Scientist: The target is a phosphate ABC transporter substrate-binding protein from a Gammaproteobacteria bacterium, with this sequence: MAITTRSMKQNLPALILAAMLAGGWAASASAEVVVIGNKADSVSQLTPEQAEEIYLAKTTTLPDGSPVEVVDLPADNSVRNEFYQNVTGKDASQVKAYWAKRVFTGQGTPPETKPTEAAVVQWVAAGKGRIGYVSPAAADGSVKILLKKKE

The starting minibinder is: SLINFKEDRFNEDFDELTDKFIDEIVNSKDPKKVLEEFRKLIKRRLEKVPKEDPKYAEMVKEYLKELYEQIYADIIEELKEKEEKKEEKKNN

A model of the two together, with the target as the first chain:
Amino acid sequence: MAITTRSMKQNLPALILAAMLAGGWAASASAEVVVIGNKADSVSQLTPEQAEEIYLAKTTTLPDGSPVEVVDLPADNSVRNEFYQNVTGKDASQVKAYWAKRVFTGQGTPPETKPTEAAVVQWVAAGKGRIGYVSPAAADGSVKILLKKKE
Amino acid sequence: SLINFKEDRFNEDFDELTDKFIDEIVNSKDPKKVLEEFRKLIKRRLEKVPKEDPKYAEMVKEYLKELYEQIYADIIEELKEKEEKKEEKKNN
Repeated sequence: MAITTRSMKQNLPALILAAMLAGGWAASASAEVVVIGNKADSVSQLTPEQAEEIYLAKTTTLPDGSPVEVVDLPADNSVRNEFYQNVTGKDASQVKAYWAKRVFTGQGTPPETKPTEAAVVQWVAAGKGRIGYVSPAAADGSVKILLKKKE
Repeated sequence: SLINFKEDRFNEDFDELTDKFIDEIVNSKDPKKVLEEFRKLIKRRLEKVPKEDPKYAEMVKEYLKELYEQIYADIIEELKEKEEKKEEKKNN
């Protein structure tokens, strides 16, 4: 029925959408990142926009007004690059340039780094208001997930 | 202008500062003086960058190198535009 001609015409919009989803989501799905928070915090979810504002130091508070602290993974870590790309749209050199300008102009300093995802999880679990990002496999029951991408 | 920029406004007006520097150096009868005033402003700001962590100093050094390269390119482009306008007036 839709084997030869009708299938081809009906599938053009679906192929374009699938290509856009596969391009963007395949990259995101193969390198998923979650944002984690301390279990004692009342905030249970963040939007990508809220995570961006926190990580770029456009705000110093969680959505409930309580203080927030963040850490990064090292600059050469692929989970870090995927986090910033997915949340802010910035690649690694754009993140570096963003912080270089803010340091020079006195508008802030970049987050401190933790050397591993396990160190990020430990740090987040150890104090209220602490936010981090890790691959889903690194997140355990000591922290809660504030932001994740779903299919 | 560069002469009238106060340090406490530097953080909020830096993009405006660089734009005004480009305009002033292109149009100045004494571009060396304009350059010296800009360098003094940059030097004073550099002295306030946190020095406890050497990665901040290196990060800012790389930023300033790229900034000066971009400013130089913008100055050259503005000088070319002025010459083209001068040639257009001659040929009219």

All structures and binding effects here are computed, and only experiments could confirm them.

What does Phe14→Leu do to the binder?

Colleague: Phe14, in the binder's second helix, rests against target Phe104 and Thr105. With leucine, predicted affinity is lower, and no reliable bound structure emerges. The smaller side chain may cover that patch less well in this sequence.

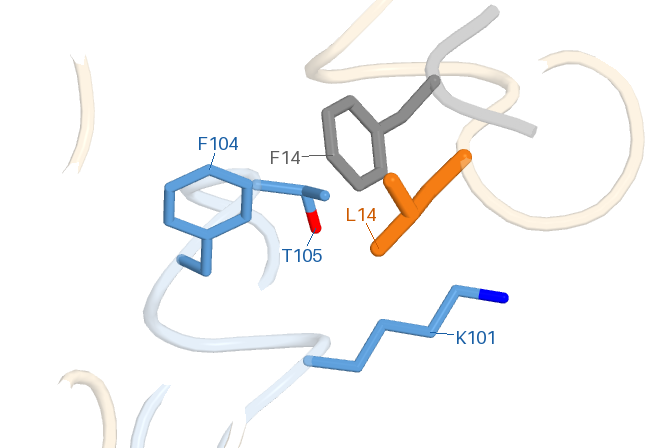
Binder Phe14→Leu, with the old side chain in gray, the new one in orange, and target Lys101, Phe104 and Thr105 in blue. In every panel, a dashed line is a polar contact in that particular model; some don't hold up in repeat predictions, and the text doesn't count them.

Scientist: What about Arg45→Ala?

Colleague: From the third helix, Arg45 lies against target Phe104 and hydrogen-bonds to its backbone. The mutation is predicted to diminish binding greatly. The mutant cannot be placed on the target with confidence, probably because a methyl group supplies neither arginine's long packing surface nor its hydrogen-bond donors.

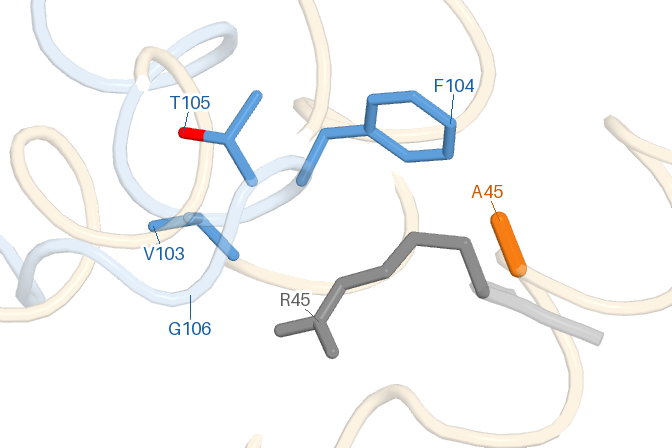
Binder Arg45→Ala, overlaid on the parent's pose beside target Val103, Phe104, Thr105 and Gly106.

Scientist: How does Ile3→Leu fare?

Colleague: Ile3 sits in a loop near the binder's N-terminus and has no lasting contact with the target. Predicted affinity is higher, so this mutant becomes the parent sequence, on which further mutations are made. Leucine forms no steady contact either, so the interface doesn't explain the gain.

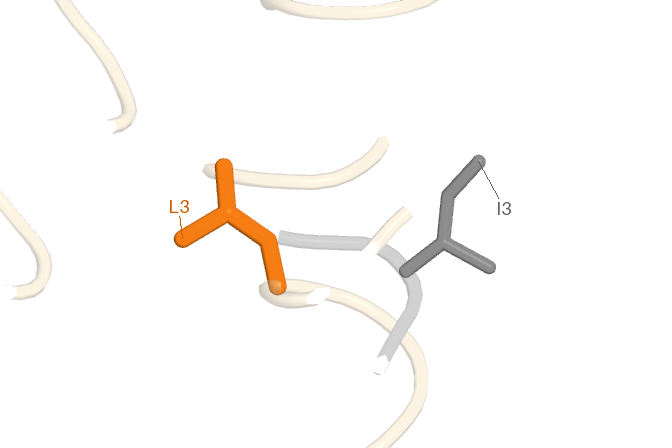
Binder Ile3→Leu, with no target residue near enough to be drawn.

Scientist: And reversing a charge with Glu88→Lys?

Colleague: Glu88 is near the far end of the fourth helix and doesn't engage the target. The swap is predicted to be damaging. Lysine also finds no regular partner there, and the contacts leave the loss unexplained.

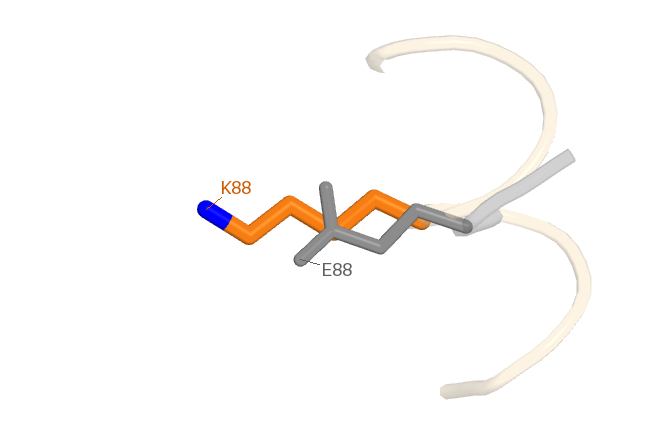
Binder Glu88→Lys, with no target residue close by.

Scientist: What happens with the opposite reversal nearby, Lys86→Glu?

Colleague: Lys86, on the same helix, also lacks a persistent target contact. Predicted affinity is lower, and the binding position becomes uncertain. Altered charge pairing along this heavily charged helix could be responsible, though that is a guess.

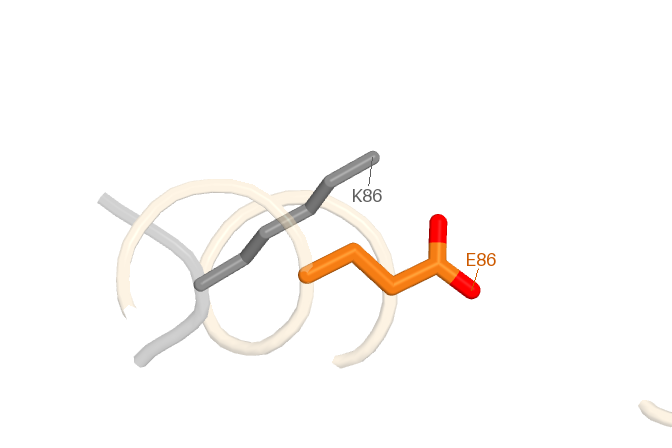
Binder Lys86→Glu, with no target residue within drawing range.

Scientist: What is the effect of Tyr63→Ile?

Colleague: Tyr63, in the fourth helix, leans on target Ala100 and Lys101. Isoleucine is predicted to be severely damaging, leaving no trustworthy complex. A broad ring can cover a small alanine and the hydrocarbon stem of a lysine together, which a short, branched side chain probably cannot.

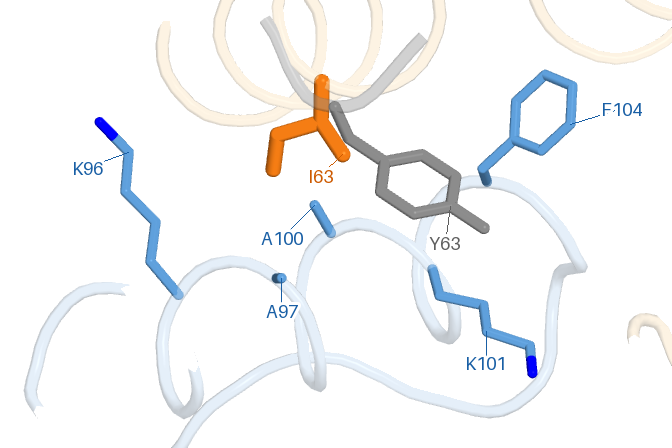
Binder Tyr63→Ile on the parent's pose, with target Lys96, Ala97, Ala100, Lys101 and Phe104.

Scientist: How about Lys65→Pro?

Colleague: Lys65 makes no steady target contact, though it directly follows interface residues in the fourth helix. Predicted affinity is far lower, and the mutant has no well-defined placement. Proline lacks the backbone NH that a helix needs for hydrogen bonding, so it likely distorts the segment presenting binder Tyr63 and Leu64.

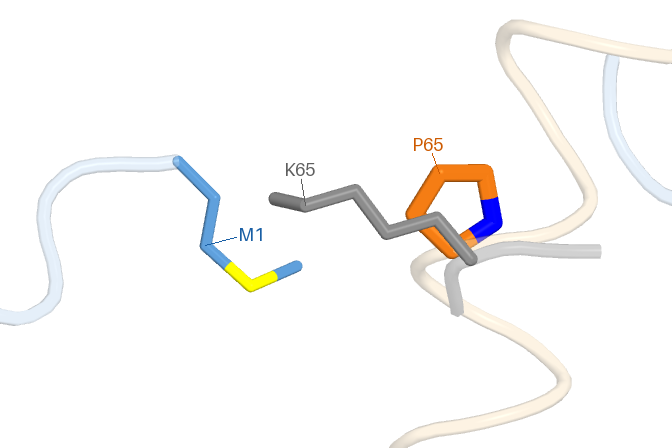
Binder Lys65→Pro, overlaid on the parent's pose near target Met1.

Scientist: Returning to position 45, what does Arg45→Leu do?

Colleague: In the current parent sequence, Arg45 touches target Phe104 and hydrogen-bonds to the backbones of Val103 and Phe104. Leucine is predicted to diminish binding sharply, with no dependable bound arrangement. It offers more nonpolar surface than alanine, yet both lose heavily, which suggests that arginine's reach and hydrogen bonds are what count.

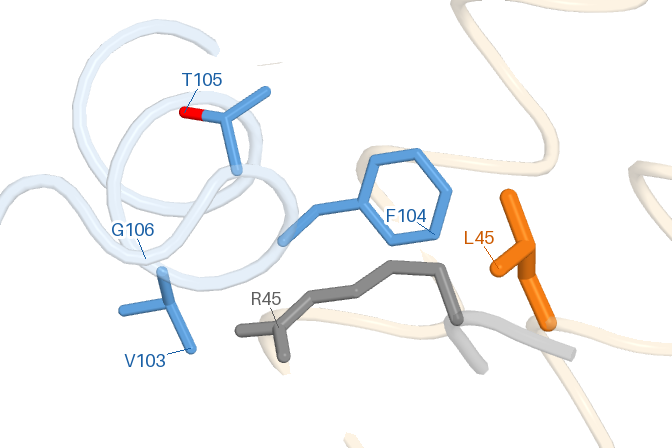
Binder Arg45→Leu on the parent's pose, next to target Val103, Phe104, Thr105 and Gly106.

Scientist: What comes of combining Phe10→Ile, Asn11→Gln, Phe14→Glu and Tyr56→Val?

Colleague: Binder Phe10, in the first helix, and Phe14 both contact target Phe104 and Thr105. Asn11 touches target Thr105 and makes a backbone hydrogen bond to Gln107. Tyr56, in the fourth helix, lies across target Val103, Thr109 and Pro110.

The combination is predicted to be very damaging, and its docking is unresolved. Removing three aromatic rings while putting a charge beside a hydrophobic patch is a plausible cause, but no single mutation can be blamed.

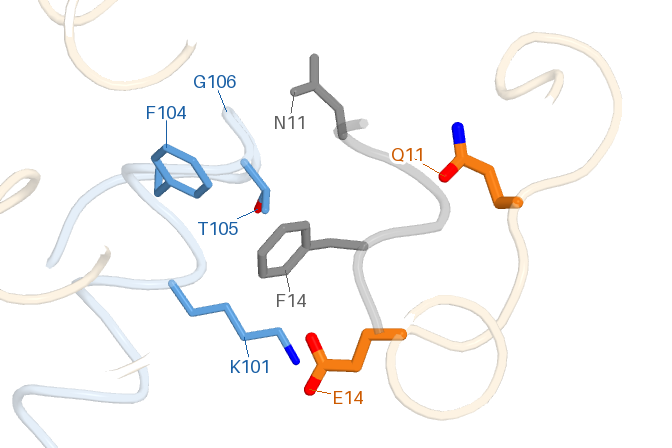
Binder Phe14→Glu and Asn11→Gln on the parent's pose, with target Lys101, Phe104, Thr105 and Gly106.

Scientist: What about Leu64→Lys?

Colleague: Leu64 reaches from the fourth helix to target Phe104. Predicted affinity is much lower with lysine, and no convincing complex appears. Leu64 helps line the nonpolar pocket around that ring, where burying a charge would probably be costly.

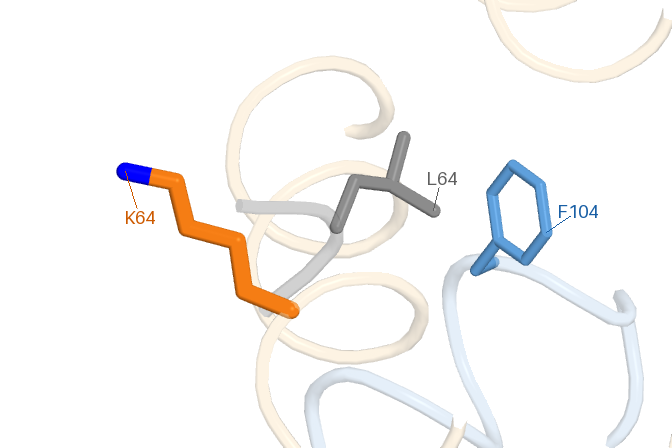
Binder Leu64→Lys, overlaid on the parent's pose beside target Phe104.

Scientist: And Glu66→Leu, two residues along?

Colleague: Glu66 has no consistent partner on the target. The mutation is predicted to diminish binding greatly, and the binder's placement becomes unreliable. The contacts don't account for this, although an extra hydrophobic residue might change how the binder's helices pack.

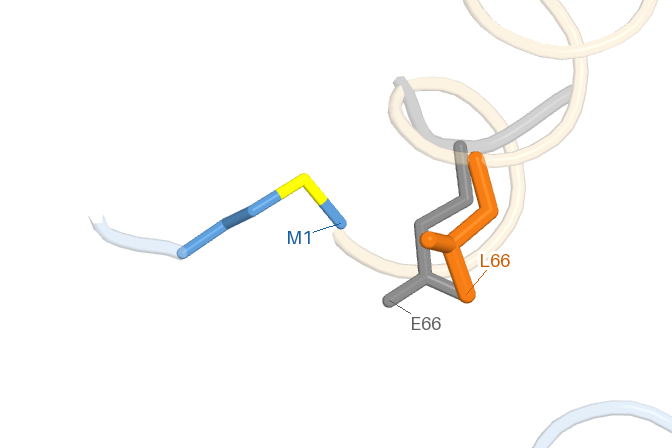
Binder Glu66→Leu on the parent's pose, with target Met1.

Scientist: How does Phe14→Leu behave now that the parent sequence carries Leu3?

Colleague: Phe14 still sits against target Phe104 and Thr105. Here predicted affinity is far lower, again without a credible bound structure. With these neighbors, the binder seems to depend on the larger ring.

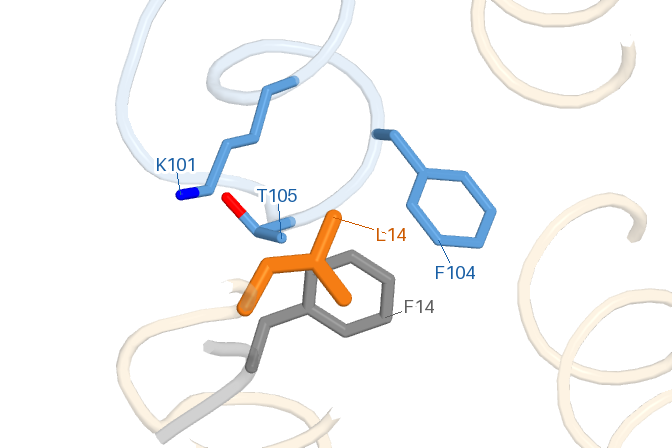
Binder Phe14→Leu on the pose of the Leu3 parent, with target Lys101, Phe104 and Thr105.

Scientist: What do Phe10→Met, Asn11→Phe, Leu46→Tyr and Asp74→Glu do together?

Colleague: Phe10 contacts target Phe104 and Thr105, while Asn11 meets Thr105 and has its backbone bond to Gln107. Leu46, in the third helix, only grazes target Phe104 in this parent, and Asp74, in the fourth, has no stable contact. The set is predicted to boost binding greatly, and this mutant becomes the parent sequence.

Met10 has no steady hold on the target, but Phe11 now covers Phe104 and Thr105 and keeps the backbone bond. Tyr46 still only brushes Phe104, and Glu74 touches target Arg6. Elsewhere, binder Glu12 gains a backbone hydrogen bond to target Gln107, while binder Lys55 loses a salt bridge to target Glu112. An aromatic ring may be better placed at position 11 than at 10, but the four effects can't be separated.

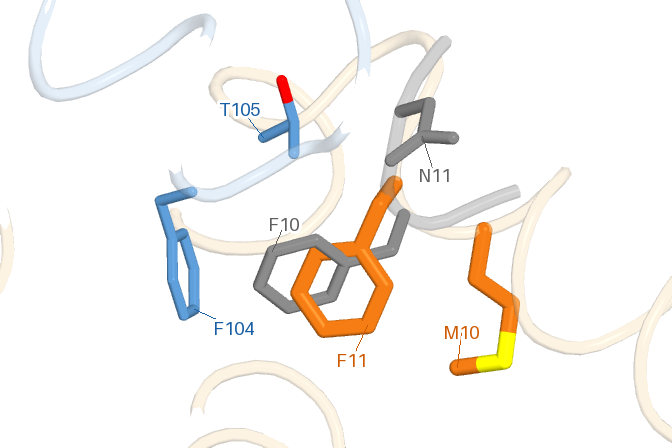
Binder Asn11→Phe and Phe10→Met, with the old binder overlaid on the new pose beside target Phe104 and Thr105.

Scientist: What does Phe14→Leu do in this parent sequence?

Colleague: Phe14 now contacts target Lys101, Phe104 and Thr105. The mutation is predicted to be advantageous, and it is carried into the parent sequence.

Leucine touches the same target residues. The salt bridge from binder Lys55 to target Glu112 returns, and binder Val49 loses contact with Phe104. Perhaps, with Phe11 supplying a ring nearby, a smaller residue at 14 lets the surfaces settle together. The same mutation lowers predicted affinity in two earlier backgrounds, so its effect depends on the rest of the sequence.

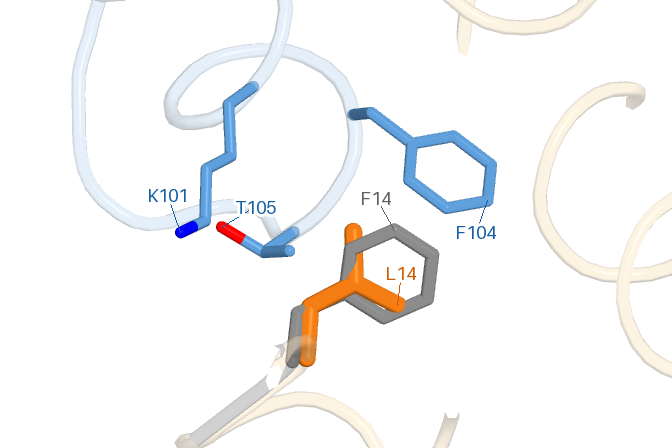
Binder Phe14→Leu in the Phe11 background, with target Lys101, Phe104 and Thr105.

Scientist: What about Leu14→Thr, Asp15→Asn, Tyr46→Phe and Tyr63→Phe in one mutant?

Colleague: Leu14 rests on target Lys101, Phe104 and Thr105, and its neighbor Asp15 forms a salt bridge with Lys101. Tyr46 skims target Phe104, and Tyr63 covers Ala100 and Lys101. Predicted affinity is much lower, and no clear binding mode remains.

Threonine offers less nonpolar surface, asparagine lacks the charge for a salt bridge, and both tyrosines lose their hydroxyls. Weaker interactions around target Lys101 may be the cause, though none of these mutations is isolated.

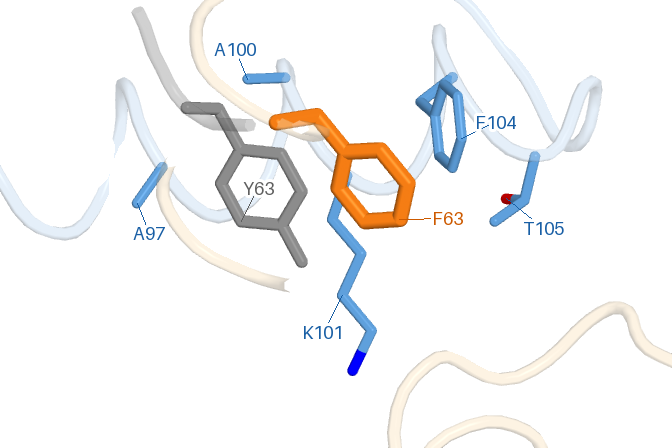
Binder Tyr63→Phe on the parent's pose, with target Ala97, Ala100, Lys101, Phe104 and Thr105.

Scientist: How does a mutant with Phe11→Asn, Leu14→Phe, Tyr56→Ile and Leu64→Gln fare?

Colleague: Phe11 and Leu14 share target Phe104 and Thr105, with Phe11 also bonding to Gln107 and Leu14 reaching Lys101. Tyr56 spans target Val103, Thr109 and Pro110, and Leu64 meets Phe104. These mutations are predicted to be highly damaging, so the parent sequence stays.

The binder shifts on the target. Asn11 only lightly touches Lys101, Thr105 and Gln107, and Phe14 contacts just Phe104 and Thr105. Ile56 keeps Val103 and Pro110 but loses Thr109, while Gln64 remains against Phe104. Binder Val49 and Tyr63 pick up target Val103 and Phe104, respectively. However, the hydrogen bonds from binder Glu12 to Gln107 and from binder Arg45 to the Thr105 backbone disappear, as does the Lys55 salt bridge. A more polar pocket and a smaller residue at 56 may jointly unseat the binder.

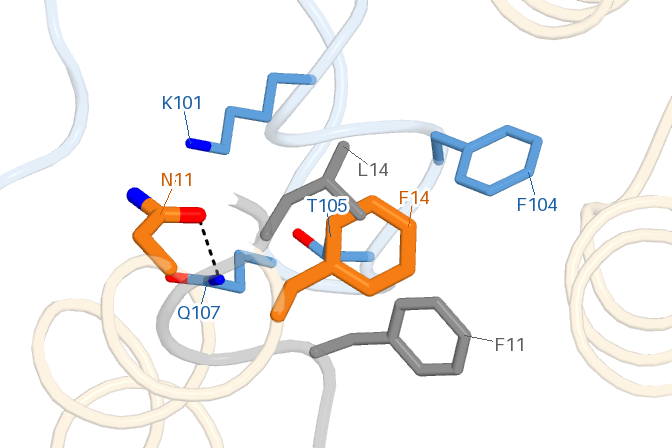
Binder Phe11→Asn and Leu14→Phe, with the old binder overlaid on the new pose near target Lys101, Phe104, Thr105 and Gln107.

Scientist: Which design is best overall?

Colleague: It carries Ile3→Leu, Phe10→Met, Asn11→Phe, Phe14→Leu, Leu46→Tyr and Asp74→Glu. Its predicted affinity is far higher than the starting binder's, and its interface is modelled with confidence.

Its sequence is: SLLNFKEDRMFEDLDELTDKFIDEIVNSKDPKKVLEEFRKLIKRRYEKVPKEDPKYAEMVKEYLKELYEQIYAEIIEELKEKEEKKEEKKNN

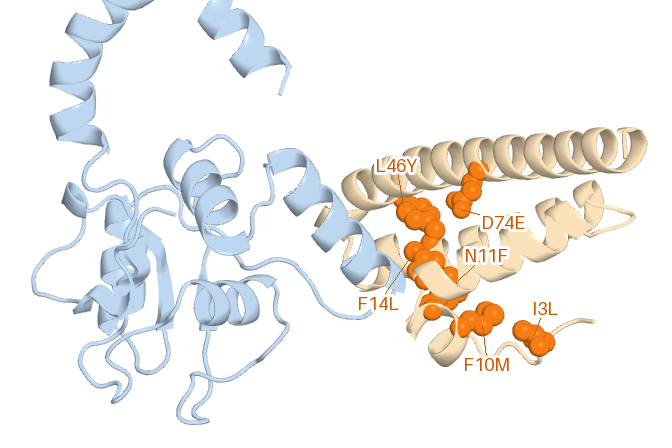
The whole final complex, with the target in pale blue, the binder in pale orange and the side chains that differ from the start as orange spheres.

Scientist: So what does this target want from a binder?

Colleague: The predictions favor a hydrophobic pocket around target Phe104, formed by binder Phe11, Leu14, Ile42, Val60 and Leu64. Leucine is preferred over phenylalanine at 14 only after the set of mutations that includes Phe11. Position 45 favors arginine, which both lies against target Phe104 and Thr105 and hydrogen-bonds to their backbone at the end of a helix.

Beside the pocket, the predictions favor large side chains: binder Tyr56 over target Val103, Thr109 and Pro110, binder Met59 against Lys96, Trp99 and Ala100, and binder Tyr63 over Ala100 and Lys101. At the rim, binder Asp15, Glu62 and Lys55 pair with target Lys101, Lys96 and Glu112, respectively, and binder residues 11 and 12 make backbone hydrogen bonds to target Gln107. Most of these positions are not varied alone, so their roles are inferred from the modelled contacts.

The predictions argue against charged or polar replacements in the pocket, shorter nonpolar residues at 45, trading the interface tyrosines for small branched residues, and proline within the fourth helix. Changes outside the interface also need checking, since those at binder positions 66, 86 and 88 all lower predicted affinity.